User: The target is a DUF2188 domain-containing protein from Stenotrophomonas, possibly a single domain of it: MVITVKCSAAHWSVLDPATAVAEPFSSGAAAFDAALRRASDHHRRTGQDSTVRVETLGNTVDAVHFSH

The starting binder is a nanobody: EVQLLESGGGEVQPGGSLRLSCAASGFTFSTVYMSWYRQAPGKQREWVSVISAGGITEYAESVKGRFTISRDNAKNTLYLQMSSLRAEDTAVYYCAKGPEGPDFAGFYWGQGTLVTVKP

A model of the two together, with the target as the first chain:
């Protein structure tokens, strides 16, 4: 499962594939905290790998990876 | 310019402890998430731990219960306390800074500090 934090044109959002809807945030810190909680919760509930991915202009980084 | 300088690595026996530090400058430390990664010889770099701006911490399963990430925003310093070290923990450890704001395009890495756990 990959939770994506996006930053585009001063707007931060979190894309959770379970909802298919980007949730807006006022800052990168708030967006990252929400993504981290979602990915951690998913890994804890299911035991499956979960990733927090950060996408900014020109860059993509897998910032957190919960694994078995 | 963003600078991340890791220190505190060294040689240690299995079961031993080390504390890594990362001195940060060139950005507003208190507003970004910070993380540790490691790269063992011949392996891909892997995530170890993260601490958010709000103080939320998470760990890779392989280090949970043995490593503790912390930050001191007054000193612009990130820490990793490593305990119960194993041979598998031998790697170069990297401090990393997450992006901030829409005009900040990158994820930044330090130069790394070597941790060797003797077999």
């Amino acid at each position: 499962m990959v939770i994506t934090v996006k930053c585009s044109a001063a707007h931060w959002s979190v894309l959770d594939p379970a909802t298919a809807v980007a949730e807006p945030f006022s800052s990168g810190a708030a967006a990252f905290d929400a993504a981290l909680r979602r990915a951690s919760d998913h890994h804890r509930r299911t035991g499956q790998d979960s990733t927090v991915r950060v996408e900014t202009l020109g860059n993509t980084v897998d910032a957190v990876h919960f694994s078995h | 310019e963003v600078q991340l300088l890791e220190s505190g690595g060294g040689e240690v026996q299995p079961g031993g402890s080390l504390r890594l530090s990362c001195a940060a400058s060139g950005f507003t430390f208190s507003t970004v998430y910070m993380s540790w990664y490691r790269q063992a010889p011949g392996k891909q770099r892997e995530w170890v731990s993260v601490i958010s701006a709000g103080g939320i911490t998470e760990y890779a399963e392989s280090v949970k219960g043995r490593f503790t990430i912390s930050r001191d925003n007054a000193k612009n310093t990130l820490y990793l306390q490593m305990s119960s070290l194993r041979a598998e923990d031998t790697a170069v450890y990297y401090c990393a800074k997450g992006p901030e704001g829409p005009d900040f395009a990158g994820f930044y890495w330090g130069q790394g500090t070597l941790v060797t756990v003797k077999p």

Where does it sit?

Expert: It covers a target helix bearing F32, D33, L36 and S40, and a strand running from V61 to F66. The binder's CDR2 loop lies along the helix, its framework residues Y37 and W47 meet the strand, and CDR3 reaches target C7, T56 and N59. Numbering is sequential along each chain, with no antibody scheme. The structures and binding effects are all model predictions, so experiments might show something different.

User: What does G54S/F107V do in the first trial?

Expert: The pair is expected to help. In CDR2, G54 only grazes target D33, whereas serine offers a hydroxyl and hydrogen-bonds to it. In CDR3, the smaller valine keeps phenylalanine's contact with target V61. Binder W47 also gains a hydrogen bond to the backbone of target A63. Either edit could be responsible, and both enter the parent sequence, the best design so far.

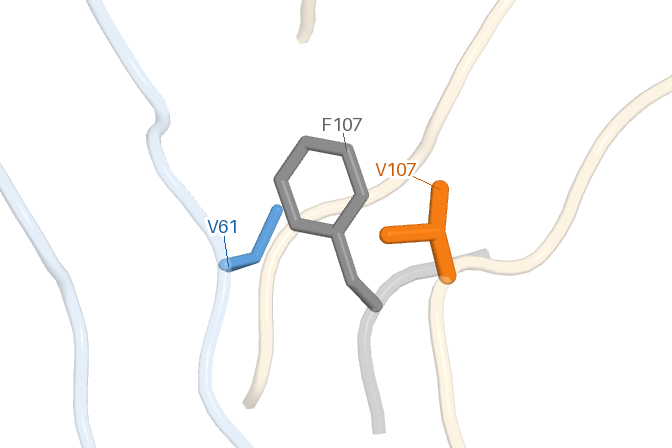
Binder edit F107V beside target V61, with the old side chain gray, the new one orange and the target blue. Only one of the repeated predictions is pictured each time, with dashes for its possible hydrogen bonds; a bond that most other predictions lack is treated as absent in the text.

User: And E58Y/G98L/G101T/G106E?

Expert: This set is predicted to be advantageous and is carried forward. Binder Y58 trades glutamate's hydrogen bond to target S40 for packing against it, while still touching L36 and F66. In CDR3, L98 reaches target F32 where glycine had no stable contact, E106 hydrogen-bonds to target T56 and N59, and T101 stays peripheral. The binder shifts, and its Y33 leaves target V54 and A63 to hydrogen-bond with D33. Filling out glycine positions may improve the fit, but no edit is isolated.

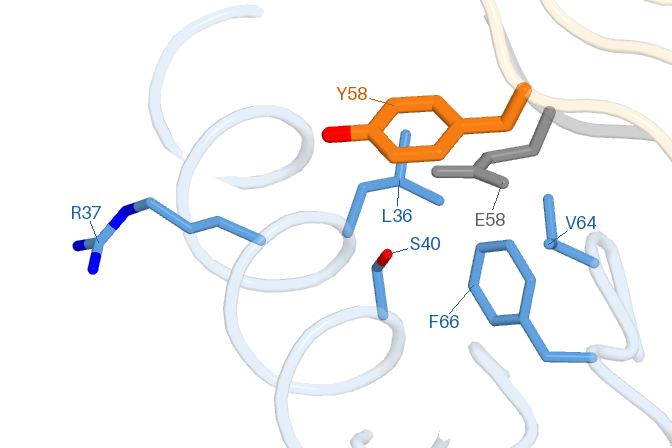
Binder edit E58Y with target L36, S40 and F66.

User: What about Y33F alone?

Expert: It is expected to hurt, so the parent sequence stands. This CDR1 ring still lies against target A29, F32, D33 and L36, but without a hydroxyl it loses its hydrogen bonds to the side chain and backbone of D33. That polar link probably matters in this pose. Binder E106 also loses its bond to target T56.

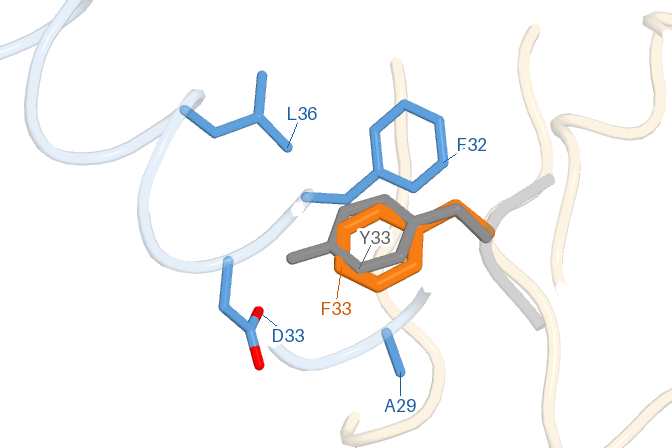
Binder edit Y33F with target A29, F32, D33 and L36.

User: How does D103P fare?

Expert: It is predicted to be tolerated, with essentially no change, and is not kept. Neither residue at this CDR3 position holds a contact with the target. A backbone hydrogen bond between binder E100 and target G28 disappears without evident cost.

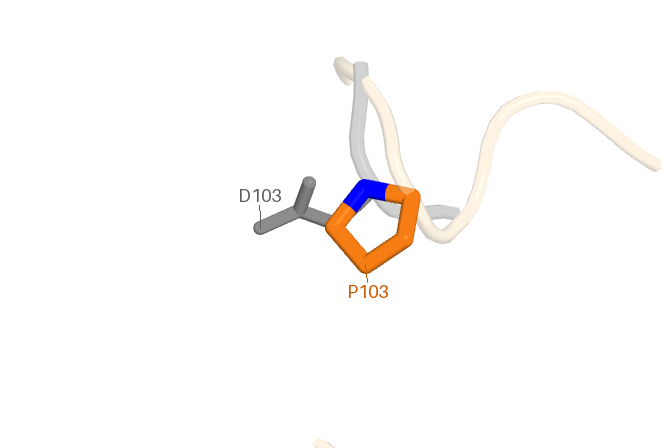
Binder edit D103P, with no target residue close enough to draw.

User: What happens with Y33F/T57I/T101D?

Expert: The combination is predicted to be severely damaging and is dropped. Binder F33 again cannot hydrogen-bond to target D33, and binder E106 loses its bonds to target T56 and N59. Binder position 57 stays off the interface, while D101, like threonine, only brushes target W12. The setback exceeds that of Y33F alone, suggesting that one or both of the other edits add a cost.

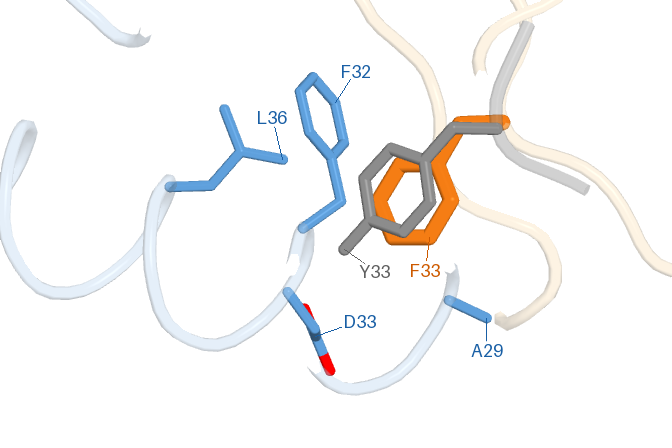
Binder edit Y33F beside target A29, F32, D33 and L36.

User: And Y33W/Y58M?

Expert: These are expected to hurt badly, and neither is kept. Binder W33 retains target F32 and L36 but loses A29 and the hydrogen bonds to D33. Binder M58 touches target V64 in place of S40, and framework Y37 moves its hydrogen bond from the backbone of target A63 to that of D62. The bulkier ring may fit poorly, though methionine could share the blame.

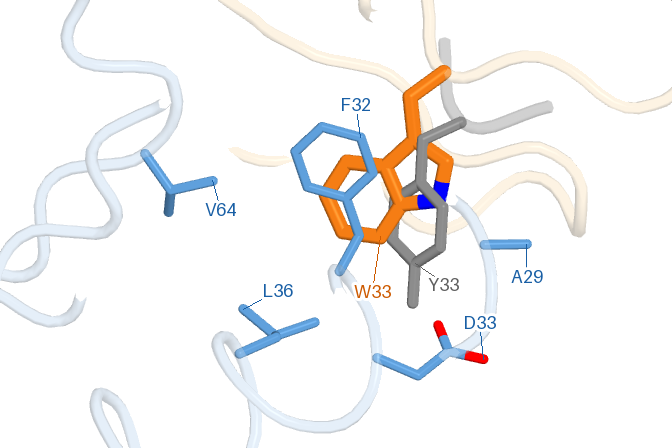
Binder edit Y33W with target A29, F32, D33 and L36.

User: What does Y33R do?

Expert: Arginine is predicted to be very damaging, so tyrosine stays. A positive charge might seem a good partner for target D33, but the binder can no longer be placed reliably. Possibly a flexible, charged chain cannot replace a ring against target F32 and L36.

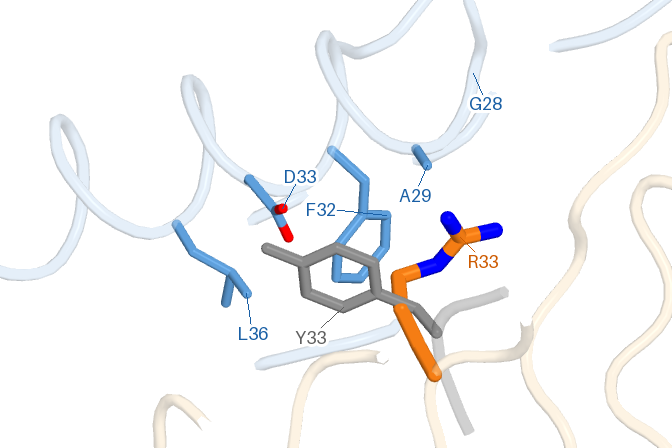
Binder edit Y33R near target A29, F32, D33 and L36.

User: How about L98A?

Expert: It is expected to hurt greatly and is discarded. Binder L98 rests against target F32 in the parent sequence, and with alanine no dependable arrangement emerges. A methyl group is probably too short to supply the hydrophobic contact that leucine makes.

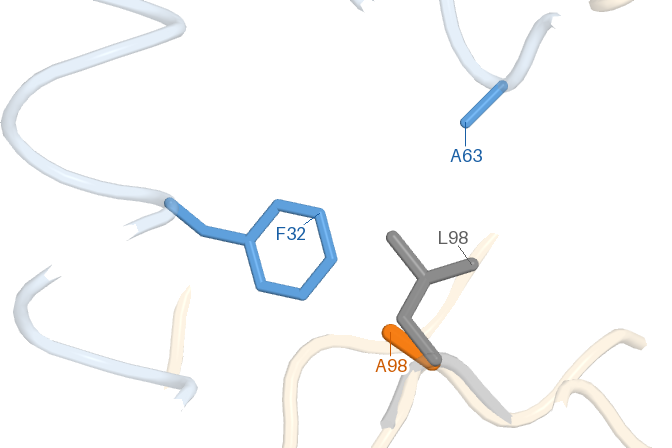
Binder edit L98A, laid onto the parent sequence's pose, with target F32 and A63.

User: What comes of T31V/V50L/L98I/P99E?

Expert: This trial is predicted to be severely damaging, and nothing carries over. In the parent sequence, T31 skims target A29, V50 touches target V64, L98 meets target F32, and P99 sits among target W12, F32 and V54. The variant's placement is too uncertain to read contacts from. A charge in proline's hydrophobic surroundings is a plausible cause, but the other edits may contribute.

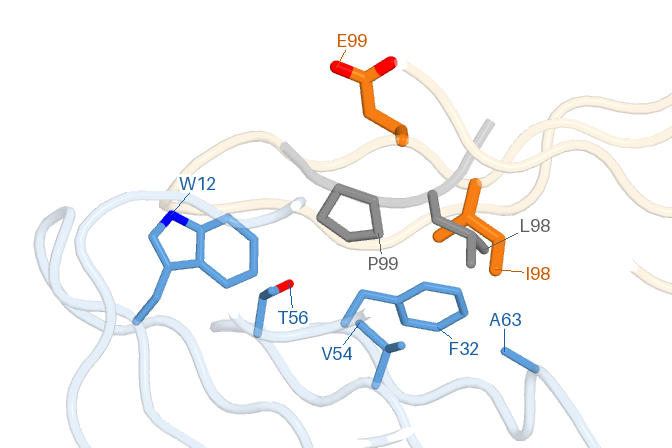
Binder edits P99E and L98I with target W12, F32 and V54.

User: And A53G?

Expert: This edit is expected to help, and it joins the parent sequence. Neither residue at this CDR2 position makes a lasting target contact, and binder Y33 even loses its bond to the backbone of target D33, keeping the one to the side chain. The contacts do not explain the gain.

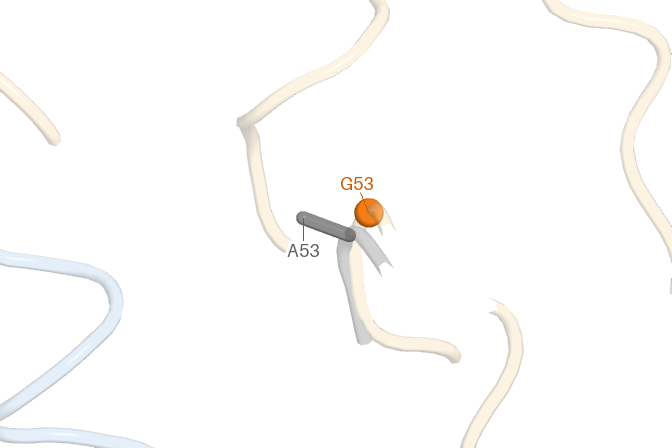
Binder edit A53G, with no target residue near enough to show.

User: What is the effect of Y33F/E106G?

Expert: The pair is predicted to be damaging and is set aside. Binder F33 keeps its packing but gives up the hydrogen bond to target D33. Binder G106 has no side chain to bond with target T56 and N59, and binder P99 loses touch with target W12. Removing polar links from both loops probably contributes.

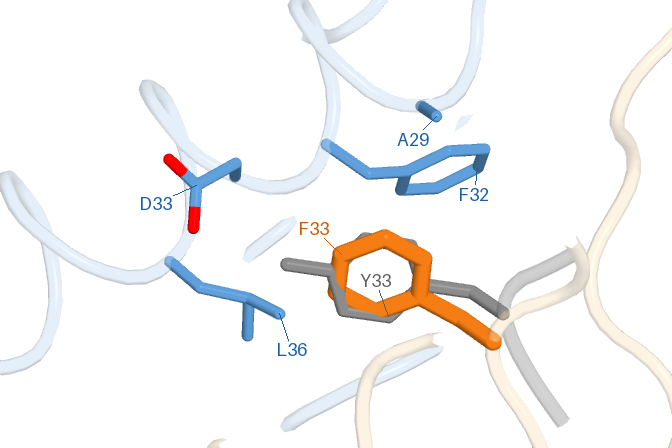
Binder edit Y33F among target A29, F32, D33 and L36.

User: How does E100Y do?

Expert: It is expected to hurt, so glutamate remains. The backbone of binder E100 hydrogen-bonds to target W12 and G28, and with tyrosine only the G28 bond survives. The ring may nudge CDR3 out of position, which would let a side-chain edit break a backbone contact.

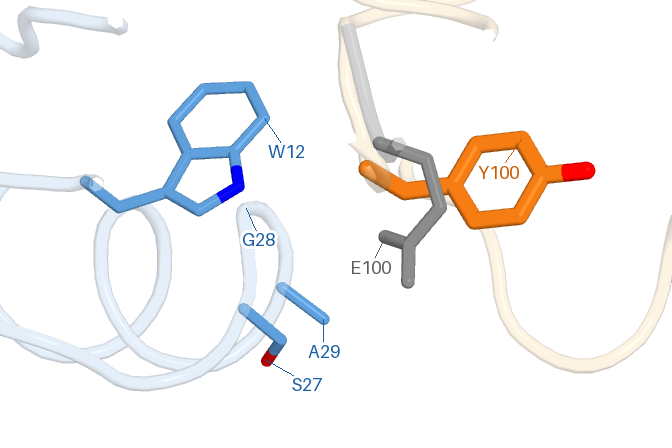
Binder edit E100Y with target W12, S27, G28 and A29.

User: What about Y33F/M34D/A105N?

Expert: Together they are predicted to be advantageous, giving a new parent sequence. The binder settles differently: its F33 lies on target F32 and A63, away from D33, and its V32 now meets target W12, G28 and F32. Binder N105 rests against target C7 and W12, where alanine made only glancing contacts, and binder L98 moves from target F32 to W12. Binder position 34 has no stable target contact before or after.

Y33F is unfavorable alone, so its companions probably allow a pose in which the hydroxyl is dispensable. An edit's value can depend on the sequence around it.

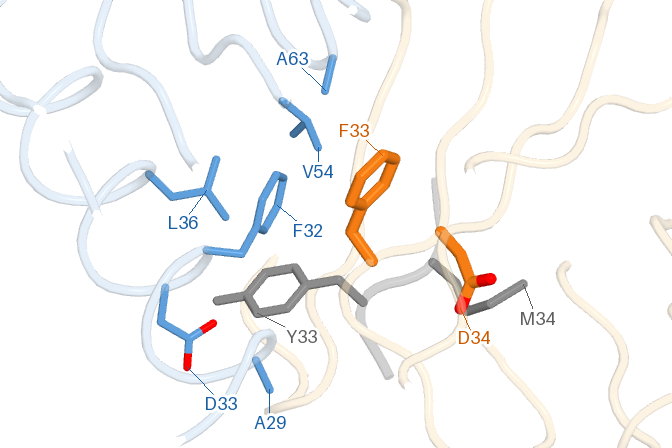
Binder edits Y33F and M34D with target F32, D33, V54 and A63.

User: And L98E?

Expert: Glutamate here is expected to hurt severely and is rejected. Leucine lies against target W12, while glutamate only skirts W12, V54 and T56. Binder E100 also loses its packing and hydrogen bond with that tryptophan. Along with L98A, this suggests the position needs both bulk and hydrophobicity.

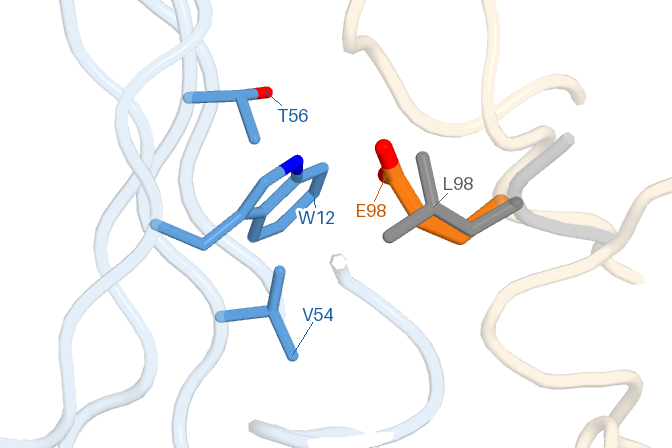
Binder edit L98E with target W12, V54 and T56.

User: What does F33L/S54G/E100P do?

Expert: It is predicted to be highly damaging, leaving the parent sequence unchanged. Binder L33 keeps target F32 but loses A63, and binder G54 forfeits the hydrogen bond to target D33. Binder E100 by now touches target S27 and bonds to W12 and the backbone of G28 and A29, whereas proline merely grazes W12. The pose moves too, and with losses in every CDR no single edit can be blamed.

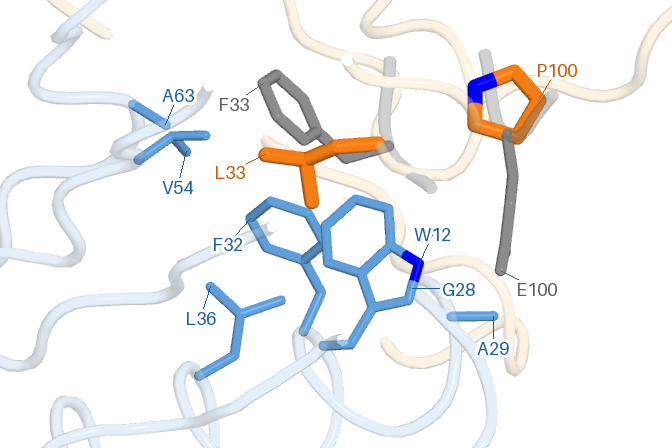
Binder edits F33L and E100P with target W12, G28, A29, F32 and A63.

User: How does S52H/V107E turn out?

Expert: These edits are expected to hurt a great deal and are not adopted. Binder H52 bonds to the backbone of target A29 in place of serine's bond to D33, and binder S54 loses its D33 bond as well. Binder E107 scarcely reaches target V61, which valine packs against. Histidine may crowd the helix, and a charge probably suits V61 poorly.

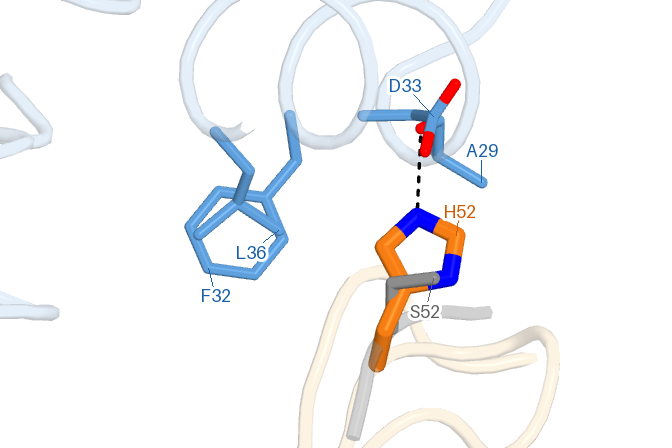
Binder edit S52H with target A29, F32, D33 and L36.

User: And G53A/N105A/E106D?

Expert: The set is predicted to be strongly damaging and is dropped. Binder A53 touches target A29 but reverses an earlier favorable edit. Binder A105 gives up packing with target C7 and W12, bonding through its backbone to T56 instead. The shorter binder D106 bonds to target N59 rather than T56. Framework Y37 and W47 also lose packing with target A63 and F66, so the cost may be spread widely.

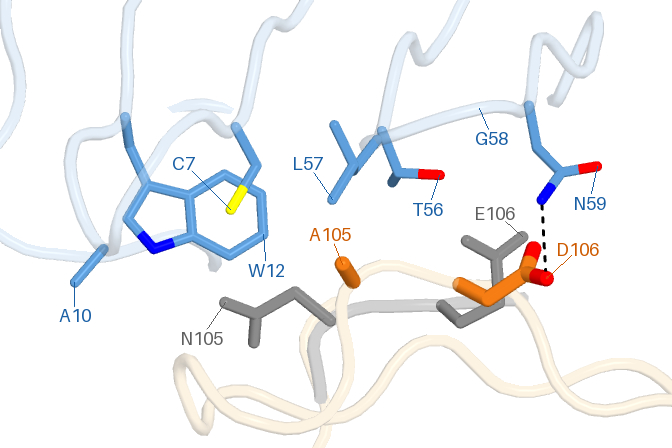
Binder edits N105A and E106D with target C7, W12, T56 and N59.

User: What happens with E106Y?

Expert: Tyrosine is predicted to be advantageous and enters the parent sequence. It exchanges glutamate's hydrogen bond to target T56 for packing against G58 and N59. Binder F104 now also touches target G58, and the backbones of binder N105 and V107 bond to target T56 and N59, respectively. A broad ring can lie close against a glycine-containing loop, which may draw the neighboring CDR3 residues in.

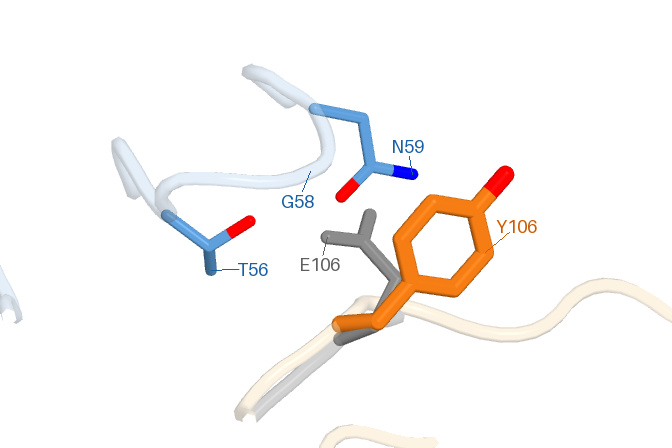
Binder edit E106Y with target T56, G58 and N59.

User: What about T101D/P102D/Y106D?

Expert: This combination is expected to hurt and is not kept. None of the aspartates holds a target contact. Binder T101 and P102 had little contact to lose, but the packing of binder Y106 and F104 on the target loop disappears, as does the hold of binder E100 on target W12. Losing the ring probably matters, and clustered negative charges might also distort CDR3.

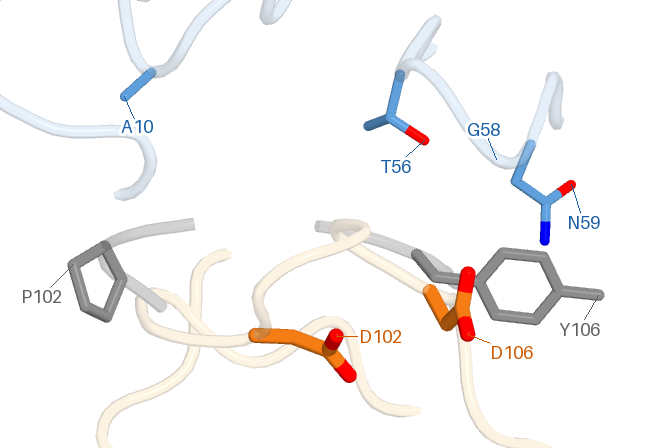
Binder edits Y106D and P102D with target A10, T56, G58 and N59.

User: Which design is best overall?

Expert: The one produced by E106Y, which is predicted to be far better than the start. Relative to the starting sequence it carries Y33F/M34D/A53G/G54S/E58Y/G98L/G101T/A105N/G106Y/F107V, and its interface is modelled with confidence.

Its sequence is: EVQLLESGGGEVQPGGSLRLSCAASGFTFSTVFDSWYRQAPGKQREWVSVISGSGITYYAESVKGRFTISRDNAKNTLYLQMSSLRAEDTAVYYCAKLPETPDFNYVYWGQGTLVTVKP

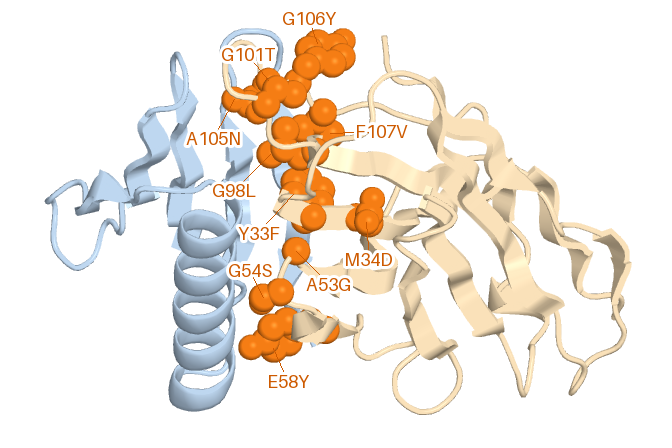
The whole final complex, with the target pale blue, the binder pale orange and side chains that differ from the start as orange spheres.

User: So what does this target want from a binder?

Expert: The predictions favor hydrophobic cover for target F32 and W12, supplied by binder V32, F33, V50 and L98, with polar partners around it. Small hydroxyl-bearing side chains at binder 52 and 54 pair with target D33, binder E100 links to target W12 and the backbone of G28 and A29, and binder N105 rests on target C7 and W12. Aromatic binder residues Y37, W47, Y58 and W109, along with V107, line the target strand from V61 to F66, while binder Y106 covers target G58 and N59.

Single edits give the clearest support for binder L98, E100, Y106 and G53, although contacts do not account for the glycine. The other preferences rest on grouped edits or modelled contacts. At binder 33, the predictions favor tyrosine when it faces target D33 and accept phenylalanine in the shifted pose.

In the binder, they disfavor a tiny or acidic residue at 98, arginine at 33 and tyrosine at 100. Less certainly, they also disfavor bulk at 52, proline at 100, acids at 99 or 107, and extra aspartates in CDR3.